User: How can a nanobody grip a site where greasy helical side chains lie among arginines and acidic residues? The target is the bacterial ribonuclease VapC.

Target sequence: MKVVVDTSVWSLALRRNRTLEESPQILRLRELIADDRVALLGVIRQEVLSGIRQIEQFDRLREYLRAFPNLELAIKDYELAAEFYNTCRRNGIQGSNTDFLICAVAHRRGYSILTTDGDFALFGEHLPITLWQ

Starting nanobody: QVQLVESGGGLVQAGGSLRLSCAASGFTFRNAIMGWYRQAPGKQRELVAAIISSGSTDYADFVKGRFTISRGNAKNTVYLQMNSLSVEDTAVYYCATTVLFYADAESADYWGQGTQVTVSS

Structure prediction before any mutation:
Amino acid sequence: MKVVVDTSVWSLALRRNRTLEESPQILRLRELIADDRVALLGVIRQEVLSGIRQIEQFDRLREYLRAFPNLELAIKDYELAAEFYNTCRRNGIQGSNTDFLICAVAHRRGYSILTTDGDFALFGEHLPITLWQ
Amino acid sequence: QVQLVESGGGLVQAGGSLRLSCAASGFTFRNAIMGWYRQAPGKQRELVAAIISSGSTDYADFVKGRFTISRGNAKNTVYLQMNSLSVEDTAVYYCATTVLFYADAESADYWGQGTQVTVSS
Repeated sequence: MKVVVDTSVWSLALRRNRTLEESPQILRLRELIADDRVALLGVIRQEVLSGIRQIEQFDRLREYLRAFPNLELAIKDYELAAEFYNTCRRNGIQGSNTDFLICAVAHRRGYSILTTDGDFALFGEHLPITLWQ
Repeated sequence: QVQLVESGGGLVQAGGSLRLSCAASGFTFRNAIMGWYRQAPGKQRELVAAIISSGSTDYADFVKGRFTISRGNAKNTVYLQMNSLSVEDTAVYYCATTVLFYADAESADYWGQGTQVTVSS
């Protein structure tokens, strides 16, 4: 069973120094990678890479992320993301297009979501998603 | 548990060659970044070469052209072919791994016990 790891977890891992080893989300990410359970969406790949300003670090990170196959999305993934956006909006909950694409992809594939972003708990009150514990 | 076991070290004359091997277990090898590091007496440990899951490699400036890192994913083994060795290459060579990306290429999560390489003049 795969887990979608959102940008917030990747960003946390990227900003750490050698003393940041005890974060629960980083420990979870390490375990998921070691077990070959990470699902990587193209938009997450894009967001993670776009945060890197130094060309040498960008190139190293790009090659590292290529170890994770890119999930192929269907029209139904995008359409469901739009439905999820509208569901949350009707309940006063704001989120980005990327947030709802993550939710839609995870839902349609039966994947859990690993995130540090508290908004996903709010989304889970209205959307059929499972947060990875 | 993660285990890294180095082999292939020894005594060699200057100008000679050695091939180091590192057998890995306890993790999904094909997803890992593998690296070779060395530490000479009284010096800080330094990166020699790294290889990521896609096969792309990175080498320290001092070993450019002389050493080649490679990986055999089917055998869970990483290799370091060392050619044109000199006395300055004398050190303990460590295999190391991480599944997480570190911006500092000198960082790794797990380390082997090391294998001694001694180059005589």

Model: It has to cover the nonpolar surface while leaving charged groups either paired or exposed to water. Every structure and binding effect here is computed by prediction, and none is measured. Each candidate is compared with the current lead, initially the starting nanobody.

User: Binder L100, in CDR3, rests against target L29 and R30. What does L100F do?

Model: Predicted affinity falls. No reliable bound arrangement emerges, so it is only an inference that the ring is too bulky here.

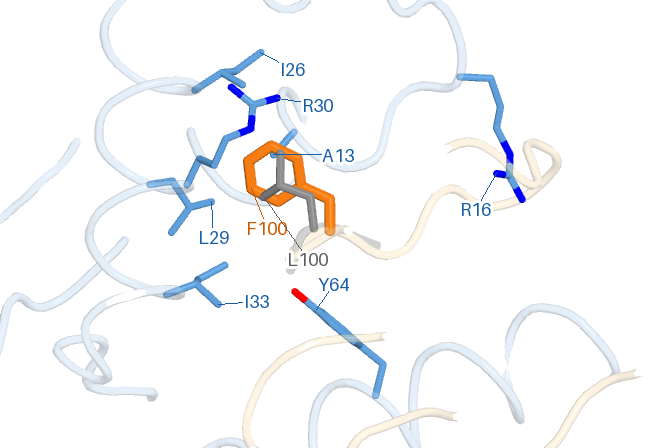
L100F is shown near target L29 and R30, with the old side chain gray, the new one orange and target residues blue. Each close-up shows one of several predicted models, with close polar atoms joined by dashes; the discussion ignores those that don't recur across predictions.

User: Binder F101 nestles among target L14, R60, L61 and Y64. How about F101W?

Model: That swap is expected to reduce affinity. The complex is uncertain, but the larger indole may overfill a space that suits phenylalanine.

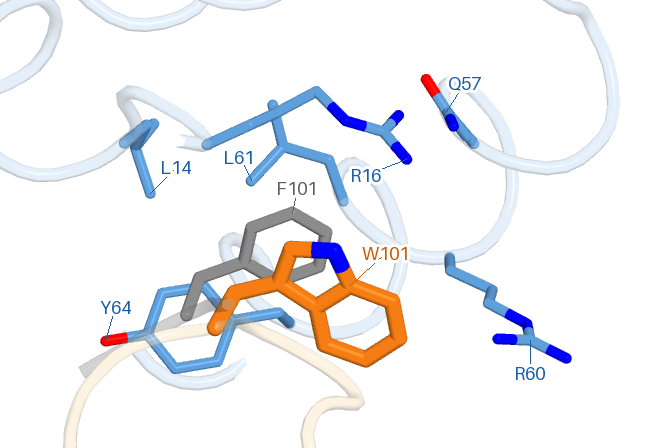
F101W is shown among target L14, R60, L61 and Y64.

User: Back at the leucine touching target L29 and R30, what about L100V?

Model: Predicted affinity is about unchanged, and leucine stays. A smaller aliphatic group may be tolerated, although this candidate has no trustworthy pose to confirm a fit.

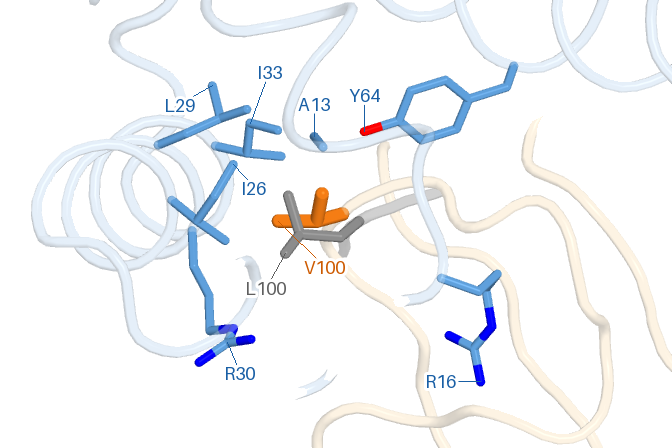
L100V is shown near target I26, L29 and R30.

User: What if L100Y/Y102S changes both that leucine and the tyrosine lying against target R16?

Model: The pair is predicted to bind worse, and its placement is unclear. A ring at binder position 100 may again be unwelcome, but either swap could be responsible.

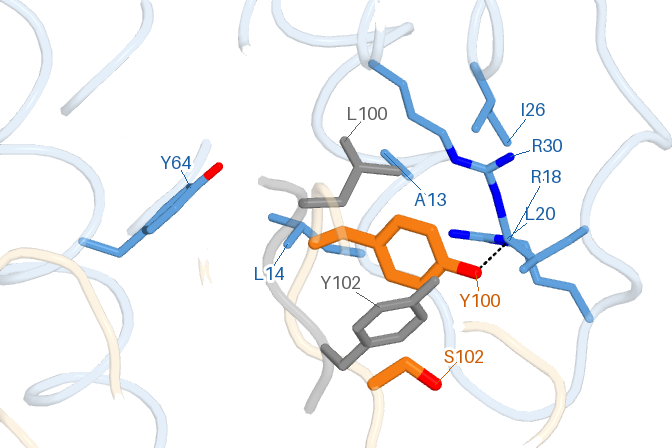
L100Y/Y102S is shown with target R18, I26, R30 and Y64.

User: In CDR2, binder I52 touches target E63. How does I52R fare?

Model: It gives a predicted loss. Arginine could in principle pair with the glutamate, but no dependable structure supports such a bridge.

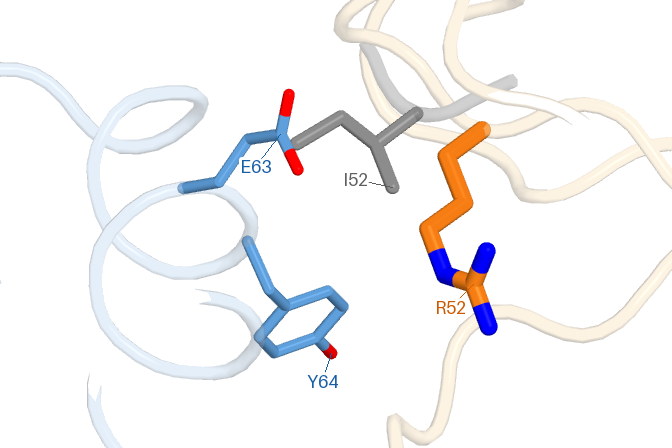
I52R is shown beside target E63 and Y64.

User: Binder N31, in CDR1, hydrogen-bonds to target D36. What happens with N31P?

Model: Predicted affinity rises, making this the current lead. Proline trades the hydrogen bond for contact with target I33 and F68. Its ring probably suits that nonpolar patch and may also stiffen the loop.

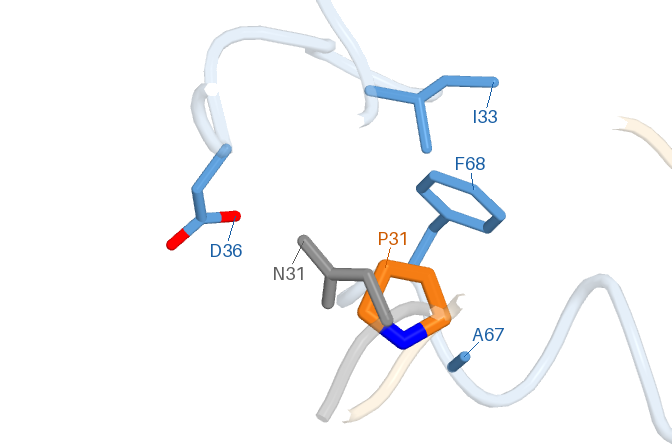
N31P is shown with target I33, D36 and F68.

User: Binder D104, in CDR3, has no consistent partner. What about D104N?

Model: Predicted binding hardly moves, so the swap is dropped. Asparagine only grazes target N17, suggesting a peripheral position.

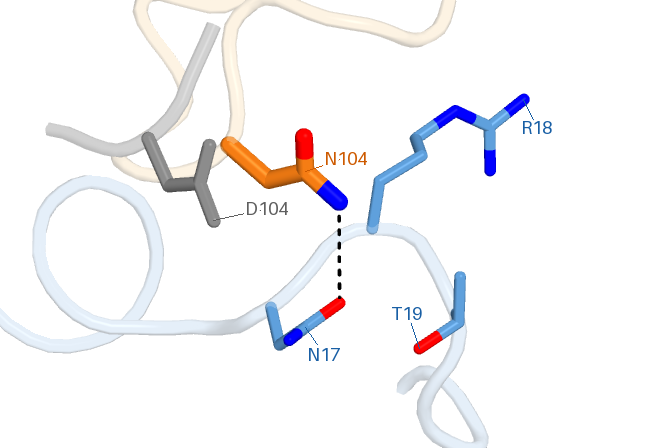
D104N is shown near target N17, R18 and T19.

User: Binder I33, in CDR1, leans on target Y64, and binder Y102 now hydrogen-bonds to target R30. What does I33F/Y102W do?

Model: It is expected to reduce affinity, with no convincing docked structure. Both side chains grow, so crowding is plausible, but neither swap is isolated.

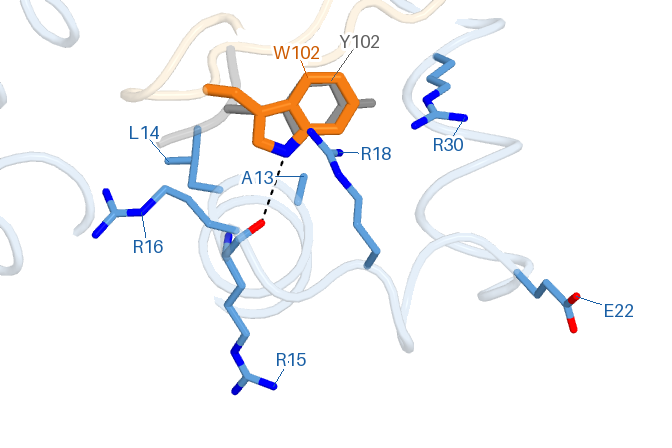
Y102W is shown near target R16, R18 and R30.

User: Binder P31 meets target I33 and F68, while E106 in CDR3 forms a salt bridge with target R18. And P31I/E106S?

Model: Predicted affinity stays roughly level, and the current lead stands. Isoleucine contacts target D36 and F68, while serine finds no lasting partner. The bridge may be dispensable, or the swaps may offset each other.

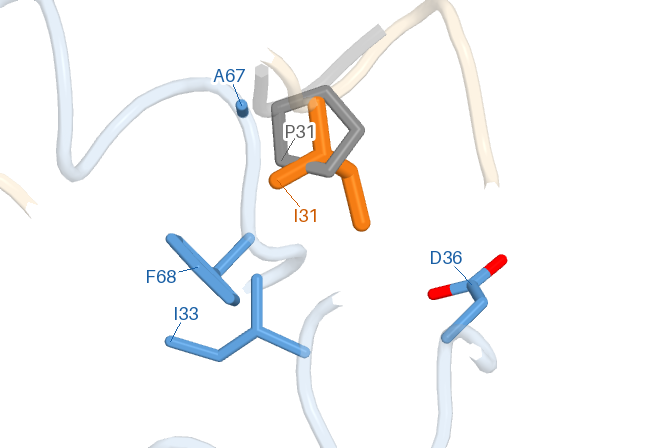
P31I is shown with target I33, D36 and F68.

User: Binder T28, in CDR1, hydrogen-bonds to the backbone of target A34 and touches target D36. Binder S54, in CDR2, touches target E63. What comes of T28N/S54I?

Model: This candidate is predicted to bind better, and both swaps carry forward. Asparagine keeps the backbone-to-backbone bond with target A34, lies against target A34 and D36, and hydrogen-bonds to the backbone of target I33. Isoleucine still meets target E63. Either the rearranged hydrogen bonding or the added nonpolar surface could help.

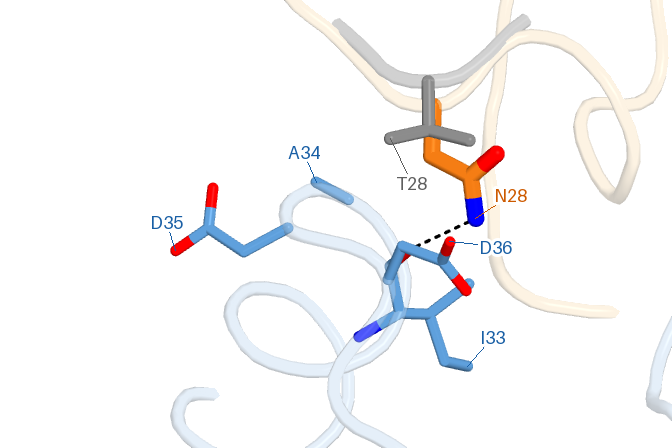
T28N is shown beside target I33, A34 and D36.

User: What about F101A, at the ring surrounded by target L14, R60, L61 and Y64?

Model: Predicted affinity falls. Alanine reaches only target Y64, probably leaving the pocket underfilled. Together with the tryptophan result, this suggests that phenylalanine is close to the preferred size.

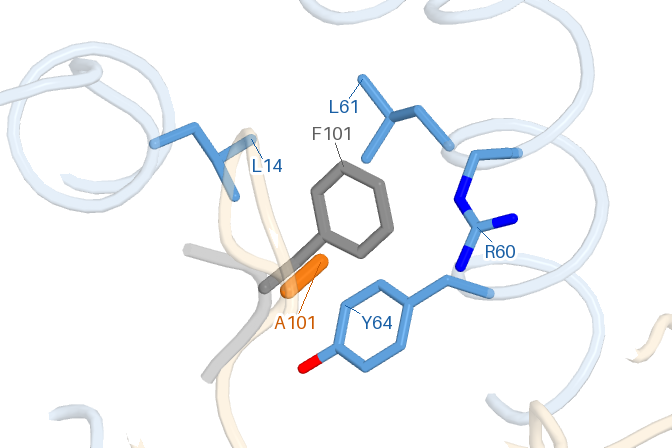
F101A is shown among target L14, R60, L61 and Y64.

User: And I52K, at the isoleucine resting on target E63?

Model: The predicted loss is large, and the binding geometry is unresolved. Both positive replacements do poorly, perhaps because this spot needs compact nonpolar packing despite the nearby acid.

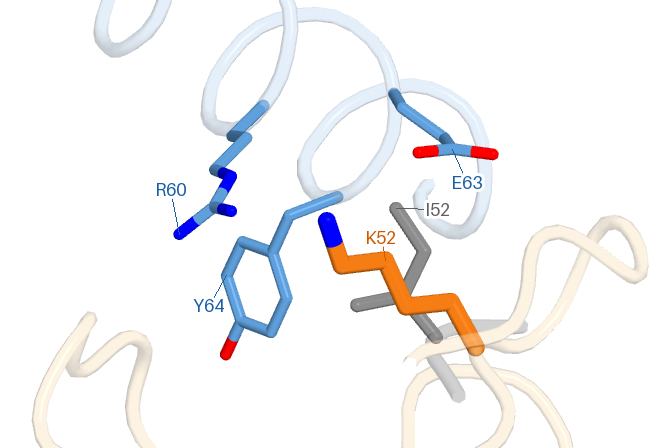
I52K is shown near target R60, E63 and Y64.

User: Binder T98, in CDR3, makes no persistent target contact. What does T98D do?

Model: It is expected to enhance affinity and joins the current lead. Aspartate forms a salt bridge with target R18, a likely source of the gain. Elsewhere, binder S56 meets target E63, binder L100 reaches target R16, and the backbone of binder F101 hydrogen-bonds to that arginine. Binder N28 loses its backbone bond to target A34 and its contact with target D36, while binder P31 leaves target I33.

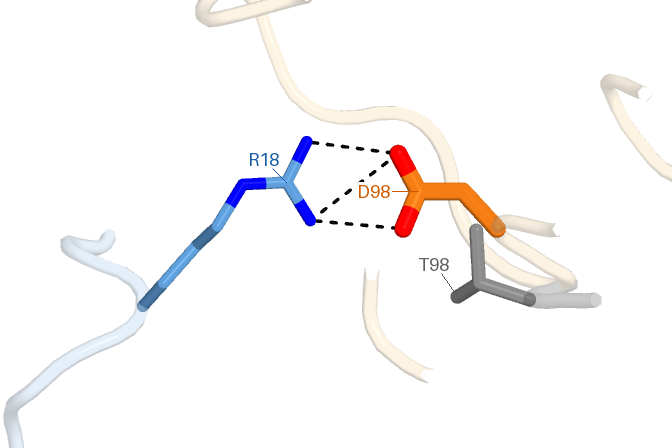
T98D is shown beside target R18.

User: Binder N28 still bonds to the backbone of target I33 and touches target A34. How does N28M fare?

Model: Predicted affinity falls sharply. No pose is reliable, but methionine's side chain cannot donate asparagine's hydrogen bond, which may explain the drop.

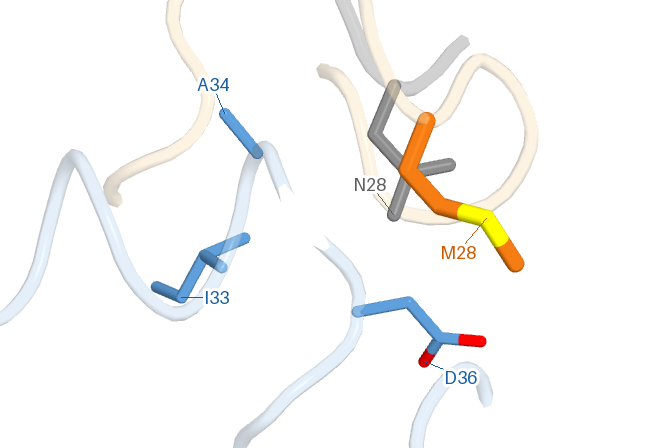
N28M is shown near target I33, A34 and D36.

User: Binder D109, in CDR3, forms salt bridges with target R18 and R30. What about D109F?

Model: It brings a predicted gain and becomes the current lead. The ring lies against target R30. Binder N28 and P31 recover the contacts lost with T98D, while binder I33, I54 and S56 part from target Y64, R66 and E63, respectively. Aromatic faces pair well with arginine, and binder D98 may make another acid here unnecessary.

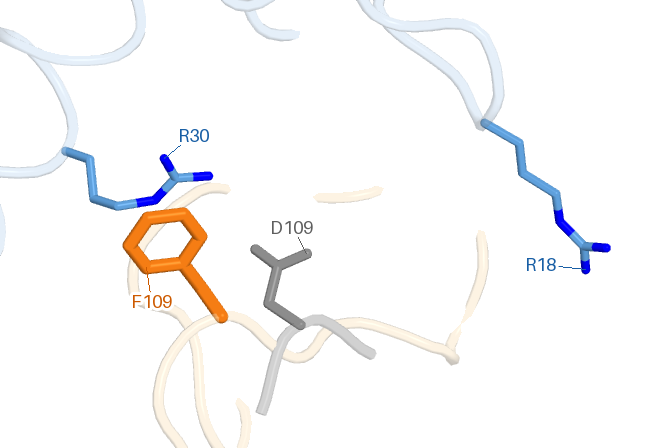
D109F is shown with target R18 and R30.

User: Binder N28 now bonds to the backbones of target I33 and A34 and touches target A34 and D36. What does N28M do in this setting?

Model: It is predicted to bind worse, so asparagine stays. Methionine keeps the backbone bond to target A34 and contact with target D36, but loses the bond to target I33, again a plausible cause. Binder R30 also loses its salt bridge to target D36, and binder P31 slips off target I33, although the backbone of binder Y102 gains a bond to target R60.

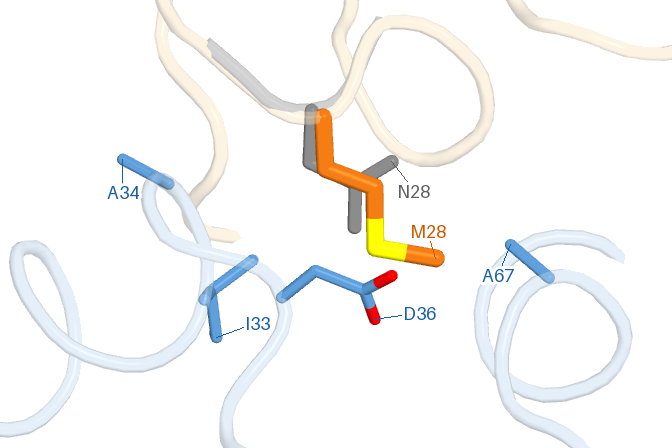
N28M is shown with target I33, A34, D36 and A67.

User: Which design comes out best overall?

Model: The nanobody carrying T28N/N31P/S54I/T98D/D109F is predicted to bind far better than the start, with a confidently modelled interface.

Final sequence: QVQLVESGGGLVQAGGSLRLSCAASGFNFRPAIMGWYRQAPGKQRELVAAIISIGSTDYADFVKGRFTISRGNAKNTVYLQMNSLSVEDTAVYYCATDVLFYADAESAFYWGQGTQVTVSS

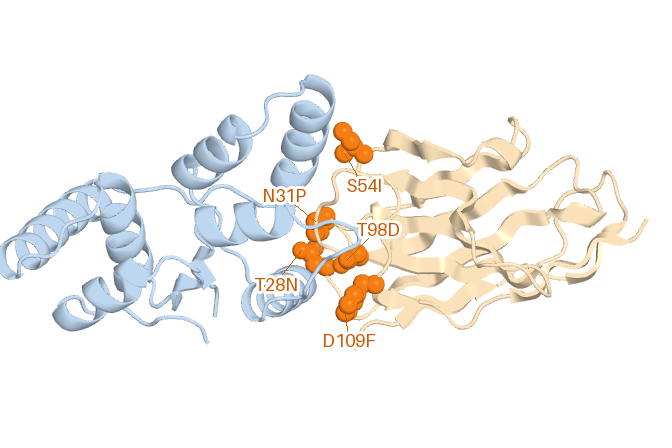
The final complex is shown with the target pale blue, the binder pale orange and side chains that differ from the start as orange spheres.

User: What does this target want from a binder?

Model: The predictions favor a closely fitted nonpolar core in CDR3. Binder F101 sits among target L14, R60, L61 and Y64, while aliphatic binder residues V99 and L100 cover the helix around target R30. That arginine takes mixed partners from the binder: an acid at D98, which bridges to it in the final design, a hydrogen bond from Y102, and the rings of F109 and Y110.

In CDR1, they favor a hydrogen-bonding amide at 28, arginine at 30 to pair with target D36, and proline at 31 against target I33, Y64, A67 and F68. In CDR2, isoleucines at 52 and 54 rest on target E63, though I54 is never assessed alone.

They disfavor rings at binder position 100, a much larger or smaller residue at 101, positive charge at 52, methionine at 28, and enlarging 33 and 102 together.